The target is a DUF2867 domain-containing protein from the FCB group.

Target sequence: MSSTEEAAPSTKPSVDEWLPHFDVESAHQITIEAPNQTVYDATRGLYLSDSRIIRCLFRLRGLPTSALNLEGLNQLHFKPLVEEPPNRYVLGLAGQFWTPSGHLLDFDPKGLQSLDPPGFAKAIWSFEIEAVTSASGVFRTMTRVHCADEGARRSFRRYWRFIGPFSGLIRRRMLHLIKKSAERAGHE

Starting minibinder: SREEIRELIRFMRGRQREYERYIASLLAKREASGGGDADVNDDIAYARNAHAFIMRSLRKLLRLLAQ

Structure prediction before any mutation:
Amino acid sequence: MSSTEEAAPSTKPSVDEWLPHFDVESAHQITIEAPNQTVYDATRGLYLSDSRIIRCLFRLRGLPTSALNLEGLNQLHFKPLVEEPPNRYVLGLAGQFWTPSGHLLDFDPKGLQSLDPPGFAKAIWSFEIEAVTSASGVFRTMTRVHCADEGARRSFRRYWRFIGPFSGLIRRRMLHLIKKSAERAGHE
Amino acid sequence: SREEIRELIRFMRGRQREYERYIASLLAKREASGGGDADVNDDIAYARNAHAFIMRSLRKLLRLLAQ
Repeated sequence: MSSTEEAAPSTKPSVDEWLPHFDVESAHQITIEAPNQTVYDATRGLYLSDSRIIRCLFRLRGLPTSALNLEGLNQLHFKPLVEEPPNRYVLGLAGQFWTPSGHLLDFDPKGLQSLDPPGFAKAIWSFEIEAVTSASGVFRTMTRVHCADEGARRSFRRYWRFIGPFSGLIRRRMLHLIKKSAERAGHE
Repeated sequence: SREEIRELIRFMRGRQREYERYIASLLAKREASGGGDADVNDDIAYARNAHAFIMRSLRKLLRLLAQ
């Protein structure tokens, strides 16, 4: 007789569900000593402009520093794909990211998987929180990018060779800001 | 903070060295192919622009560190 093991629903990373085929993937994680809901709230309320490093990097790129939060990203056509507190928040985006304007597309989130216009790329950015205890968890953020054709892929790879290390620096700083915010809020 | 600026300078100097090596490899690839590969020429142009941005950023950061 096989064991009576209960299957956990939806343990698969969101990136595998939303964008299983990709050209680039990045992942960062950190342990946070706070309940999942506290971490989720800190993630949704994060102001990246509070980091001098992130402000400096955005100014070097010529980007405005006043829109450095997840809510401001929605104004830039990032679409919420999943909003499942306290565990998951997932954003989607489509465009020509290697261009100065980004040529960002408006799209129906339900259609992201079939969206594949020539010359474009699509991306997801996930935030997932896995509890270790009632007061501790692992915060994971992942990015995947899929390019529609070889021309888009070549352009994106040139861009990503340059931007990728900067994005990693920003994401590591972002993780520390979320950790500090969540642990401070959870402290009594 | 000054320490955050120093960390970013160290990061950018690493980027500088990486791109100098990368440009050298692309120039060698162009020489080996006889100079007619449009993709290699585009790679060189993009890499040189990225390197110039890195150098401008380093100069700005060094000025910030000085005051």

Every structure and every effect on binding described here comes from computation, not experiment.

## Step 1: E18Y, K29E, F53W

On binder helix 1, E18 grazes target R161 and K29 has no lasting contact. On helix 2, F53 rests against target L60 and F162. Probably, these mutations leave the binder holding the target more tightly, and the variant becomes the reference, the design to beat.

Binder Y18 lies against target R161 and hydrogen-bonds to it, and binder Y22 gains a bond there too. W53 additionally reaches target R61 and F166 and hydrogen-bonds to the L60 backbone, while E29 stays clear. Both new rings offer surface plus a polar group, so either could explain the gain.

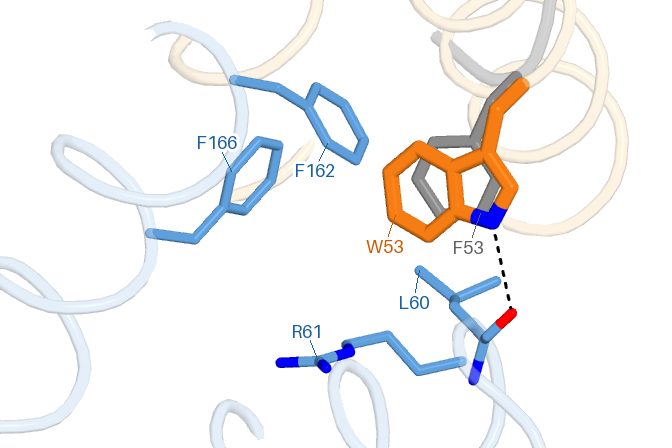
F53W beside target L60, R61, F162 and F166, with the old side chain gray, the new one orange and target residues blue. Each close-up shows one of several predicted models, with close polar atoms joined by dashes; the text goes by what most predictions agree on, which may be fewer bonds.

## Step 2: I5L, R15L, Y18F

Binder I5 brushes target R52, R15 touches target P165 and hydrogen-bonds to the R161 backbone, and Y18 bonds to R161. With these mutations, the binder is predicted to grip far worse.

No reliable bound structure emerges. Neither L15 nor F18 can form a side-chain hydrogen bond, which may account for the loss.

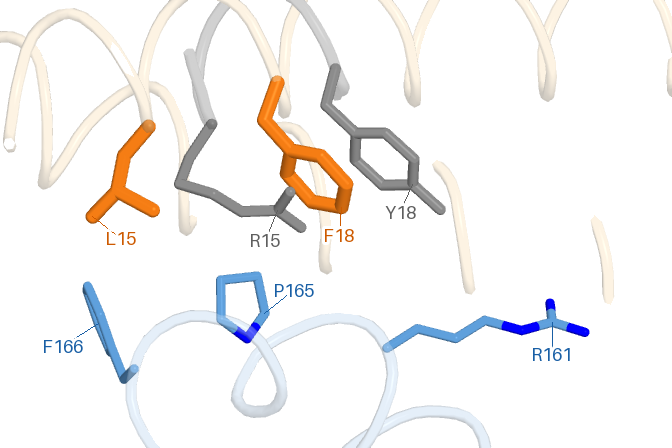
R15L and Y18F near target R161, P165 and F166.

## Step 3: E4Q, E7P, L8I

Early in helix 1, E4 touches target I53, E7 grazes target I53 and R173, and L8 meets target L57. In this model, the mutations appear to leave the binder much worse at binding.

The binder shifts, none of the new residues keeps a steady contact, and binder S57 and K60 leave target L60. Proline lacks the backbone NH that a helix needs, making E7P a plausible culprit.

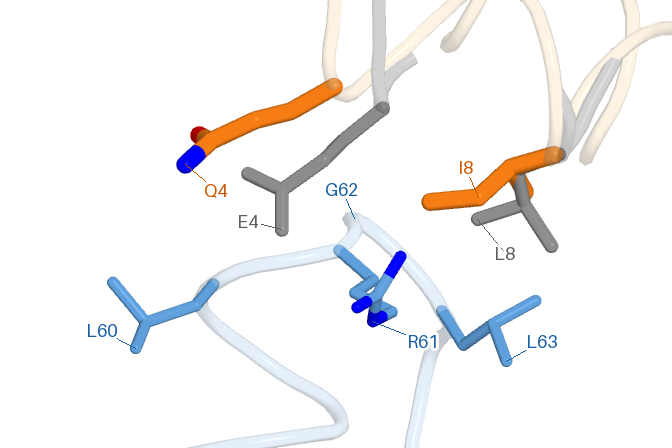
L8I and E4Q, with the old binder overlaid on the new pose, and target L60, R61, G62 and L63.

## Step 4: Y19W, D43K, Y46L

Binder Y19 leans on target F162 and hydrogen-bonds to its backbone. On helix 2, D43 forms a salt bridge with target R158, and Y46 lies against target R158 and Y159. The model's verdict is severely impaired binding.

The variant cannot be placed with confidence. K43 probably turns attraction to R158 into repulsion, while W19 adds bulk and L46 gives up a ring.

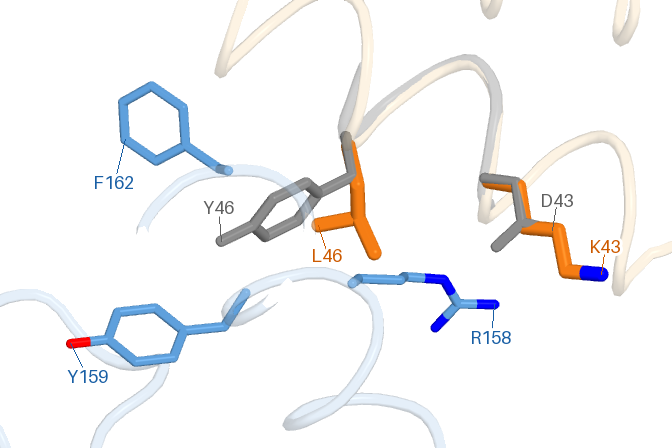
Y46L and D43K, overlaid on the reference pose, with target R158, Y159 and F162.

## Step 5: E7I, Y19F, D39G

Binder E7 skims target I53 and R173, Y19 bonds to the target F162 backbone, and D39 has a salt bridge to target R154 and a backbone hydrogen bond with R158. Next to the reference, this variant is predicted to bind about equally well, and it is not adopted.

I7 settles against target I53, F19 keeps its contact with F162, and G39 only grazes R158. The lost polar contacts seem dispensable, unless the new hydrophobic contact offsets them.

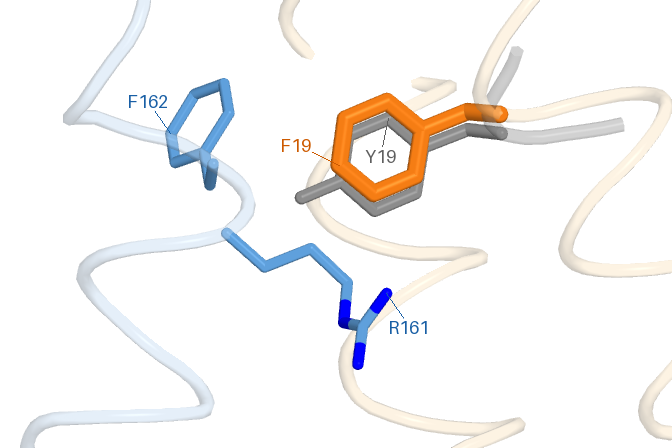
Y19F beside target R161 and F162.

## Step 6: E4K, Y19F, D42E

Binder E4 touches target I53, Y19 engages target F162, and D42 only brushes target R158. The modelled interaction loses much of its strength against the reference.

No dependable complex is found. Y19F was tolerated in step 5 and D42E is conservative, so suspicion falls on K4, a positive charge near target R52 and R173.

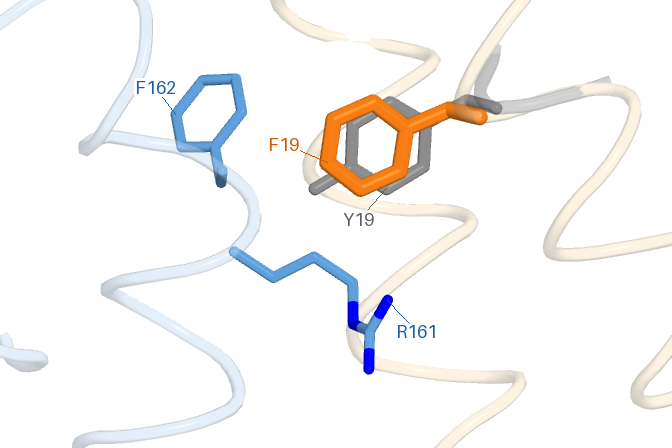
Y19F, superimposed on the reference pose, with target R161 and F162.

## Step 7: E4K, Y46F, L64Y

Binder E4 contacts target I53, Y46 contacts target R158 and Y159, and L64, late in helix 2, has no steady partner. Probably, these mutations leave the binder holding the target far less tightly.

Its placement is again uncertain. E4K is shared with step 6, which strengthens the case against lysine there without clearing the other mutations.

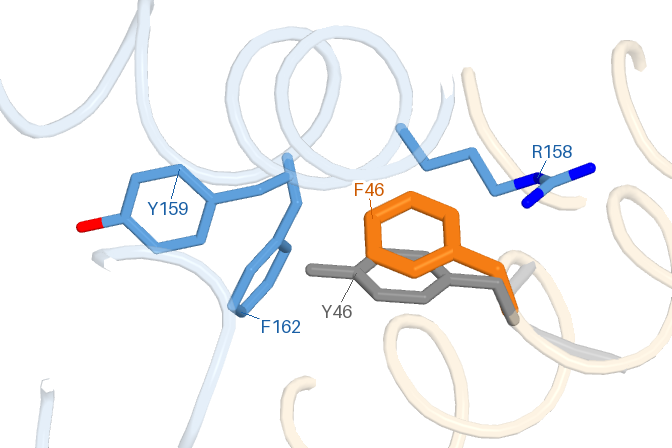
Y46F, laid over the reference pose, with target R158, Y159 and F162.

## Step 8: F11M, Y22E, A50M

Binder F11 nestles against target P165, F166 and L169, Y22 lies along target R161 and bonds to it, and A50 meets target F162. With these mutations, the predicted grip is much worse.

The model settles on no clear arrangement. Two aromatic rings disappear, and methionine may be too large for the space alanine fills beside F162.

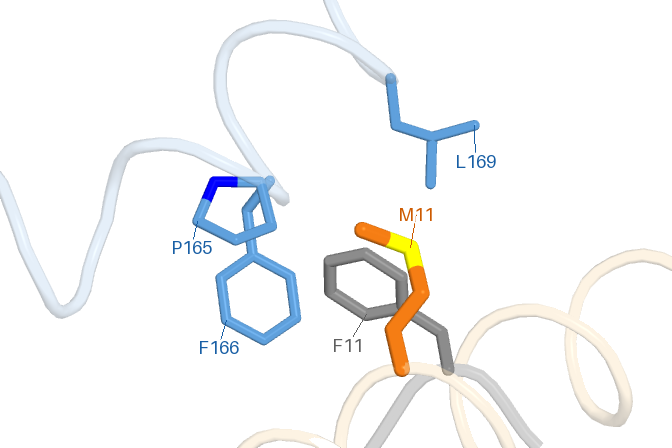
F11M beside target P165, F166 and L169.

## Step 9: E4V, R48F, N49G

Binder E4 rests on target I53, while R48 and N49 on helix 2 make no lasting contact. In this model, the mutations appear to leave the binder better at binding, and all three enter the new reference.

V4 touches target R52 as well as I53, whereas F48 and G49 stay out of contact. Valine plausibly suits the nonpolar I53, though indirect effects of the other mutations cannot be excluded.

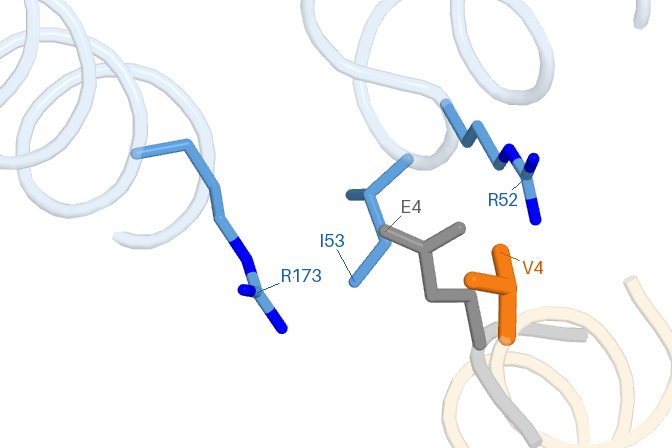
E4V with target R52, I53 and R173.

## Step 10: F11L, M12Y, S57F

Binder F11 covers target P165, F166 and L169, M12 meets target F166, and S57 meets target L60. The model reports greatly impaired binding.

It yields no trustworthy structure. Leucine offers less surface than phenylalanine, and the new rings at 12 and 57 may crowd the hydrophobic center.

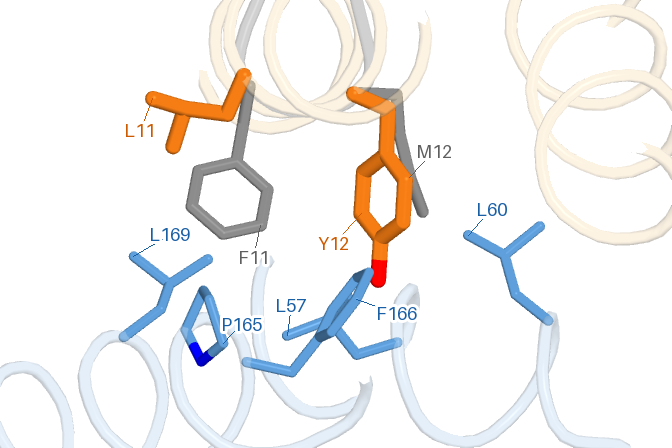
F11L and M12Y, overlaid on the reference pose, with target L57, L60, P165, F166 and L169.

## Step 11: F11G, A50E, S57R

Binder F11, A50 and S57 all face nonpolar target residues: the P165 patch, F162 and L60, respectively. Compared with the reference, the variant is expected to bind far worse.

No convincing pose results. Glycine removes a side chain and tends to loosen a helix, while E50 and R57 would press charges against hydrophobic surface.

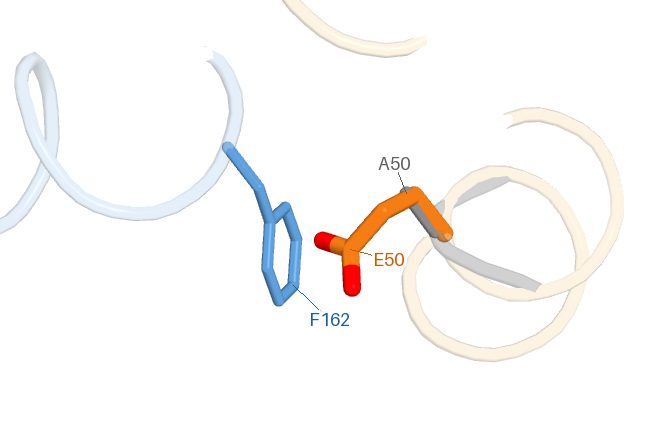
A50E, superimposed on the reference pose, with target F162.

## Step 12: E7K, Y22M, L61N

In the current reference, binder E7 touches target I53 and forms a salt bridge with R173. Binder Y22 bonds to target R161, and binder L61 meets target L60. The computed interaction weakens sharply.

The bound position is unresolved. Step 5 tolerated isoleucine at 7, so repulsion from R173 is likelier to matter than the missing salt bridge. M22 and N61 also give up a ring and a hydrophobic contact.

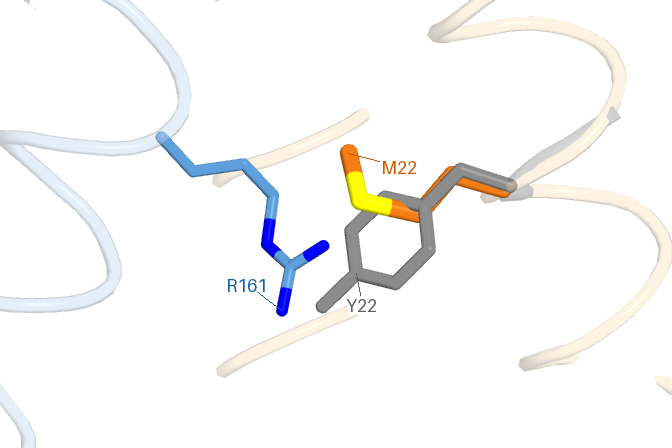
Y22M, laid over the reference pose, with target R161.

## Step 13: Y46F, G49A, W53M

Binder Y46 lies against target R158 and Y159, G49 is free, and W53 spans target L60, R61, F162 and F166. Probably, these mutations leave the binder holding the target less tightly.

The binder moves: F46 meets target A67, R158 and F162, M53 meets target L63 and F162, and A49 touches nothing steadily. Binder V4 loses target R52 and I53, and L8 loses target L57. Tryptophan's broad ring may be what fixes the original orientation.

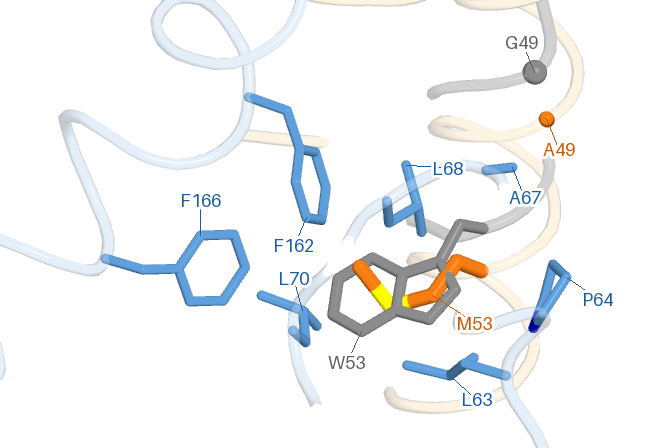
W53M and G49A with target L63, P64, A67, F162 and F166.

## Step 14: F11Q, M12W, A50E

Binder F11 and M12 share target F166, and A50 sits against target F162. With these mutations, the binder is predicted to grip far worse.

No credible complex appears. Polar Q11 and charged E50 seem ill suited to this hydrophobic surface, and W12 may be too bulky.

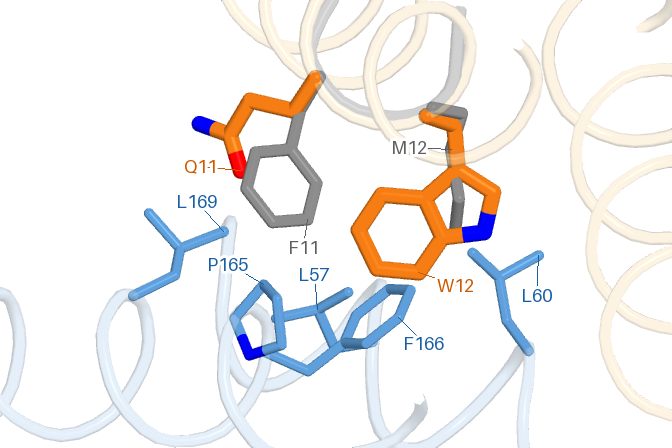
F11Q and M12W, overlaid on the reference pose, with target L57, L60, P165, F166 and L169.

## Step 15: V4E, F11M, R15H

Binder V4 touches target R52 and I53. F11 and R15 both meet target P165 and F166, and F11 also reaches L169. In this model, the mutations appear to leave the binder worse at binding.

E4 keeps target I53 and gains a salt bridge to R173, while H15 keeps its neighbors and bonds to the target F162 backbone. However, M11 misses target L169, binder L8 loses target C56, and W53 loses target R61. The new polar bonds apparently do not repay the lost packing.

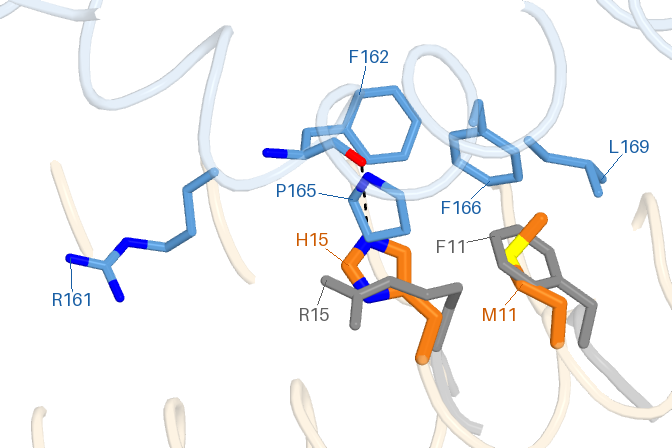
R15H and F11M with target R161, F162, P165, F166 and L169.

## What the predictions favor

The best design comes from step 9 and carries E4V, E18Y, K29E, R48F, N49G and F53W. Its predicted binding is far better than that of the start, with a confidently modelled interface.

Final sequence: SREVIRELIRFMRGRQRYYERYIASLLAEREASGGGDADVNDDIAYAFGAHAWIMRSLRKLLRLLAQ

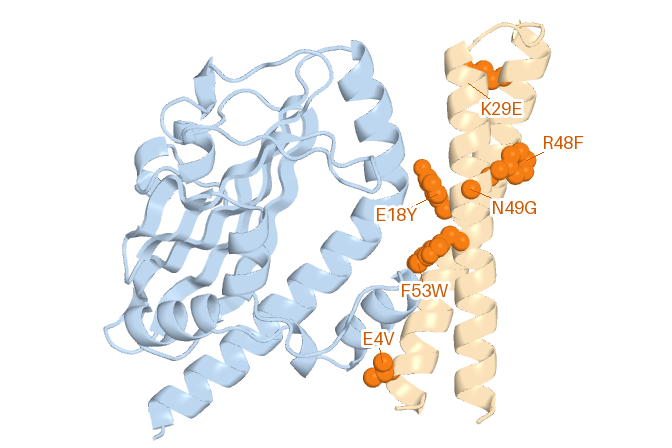
The final complex, with the target pale blue, the binder pale orange and side chains that differ from the start as orange spheres.

Since mutations always come in threes, preferences at single positions remain inferences. The predictions favor a close hydrophobic fit around target L60, F162 and F166: phenylalanine at binder position 11, tryptophan at 53, methionine at 12, tyrosine or phenylalanine at 19, and small residues at 50 and 57. Valine at 4 and leucine at 8 extend that fit over target I53, C56 and L57.

For the target's arginines, they favor binder tyrosines at 18 and 22 beside R161, and tyrosine at 46 with aspartate at 43 beside R158. They disfavor lysine at 4, 7 or 43, proline within helix 1, and bulk or charge at 50 and 57.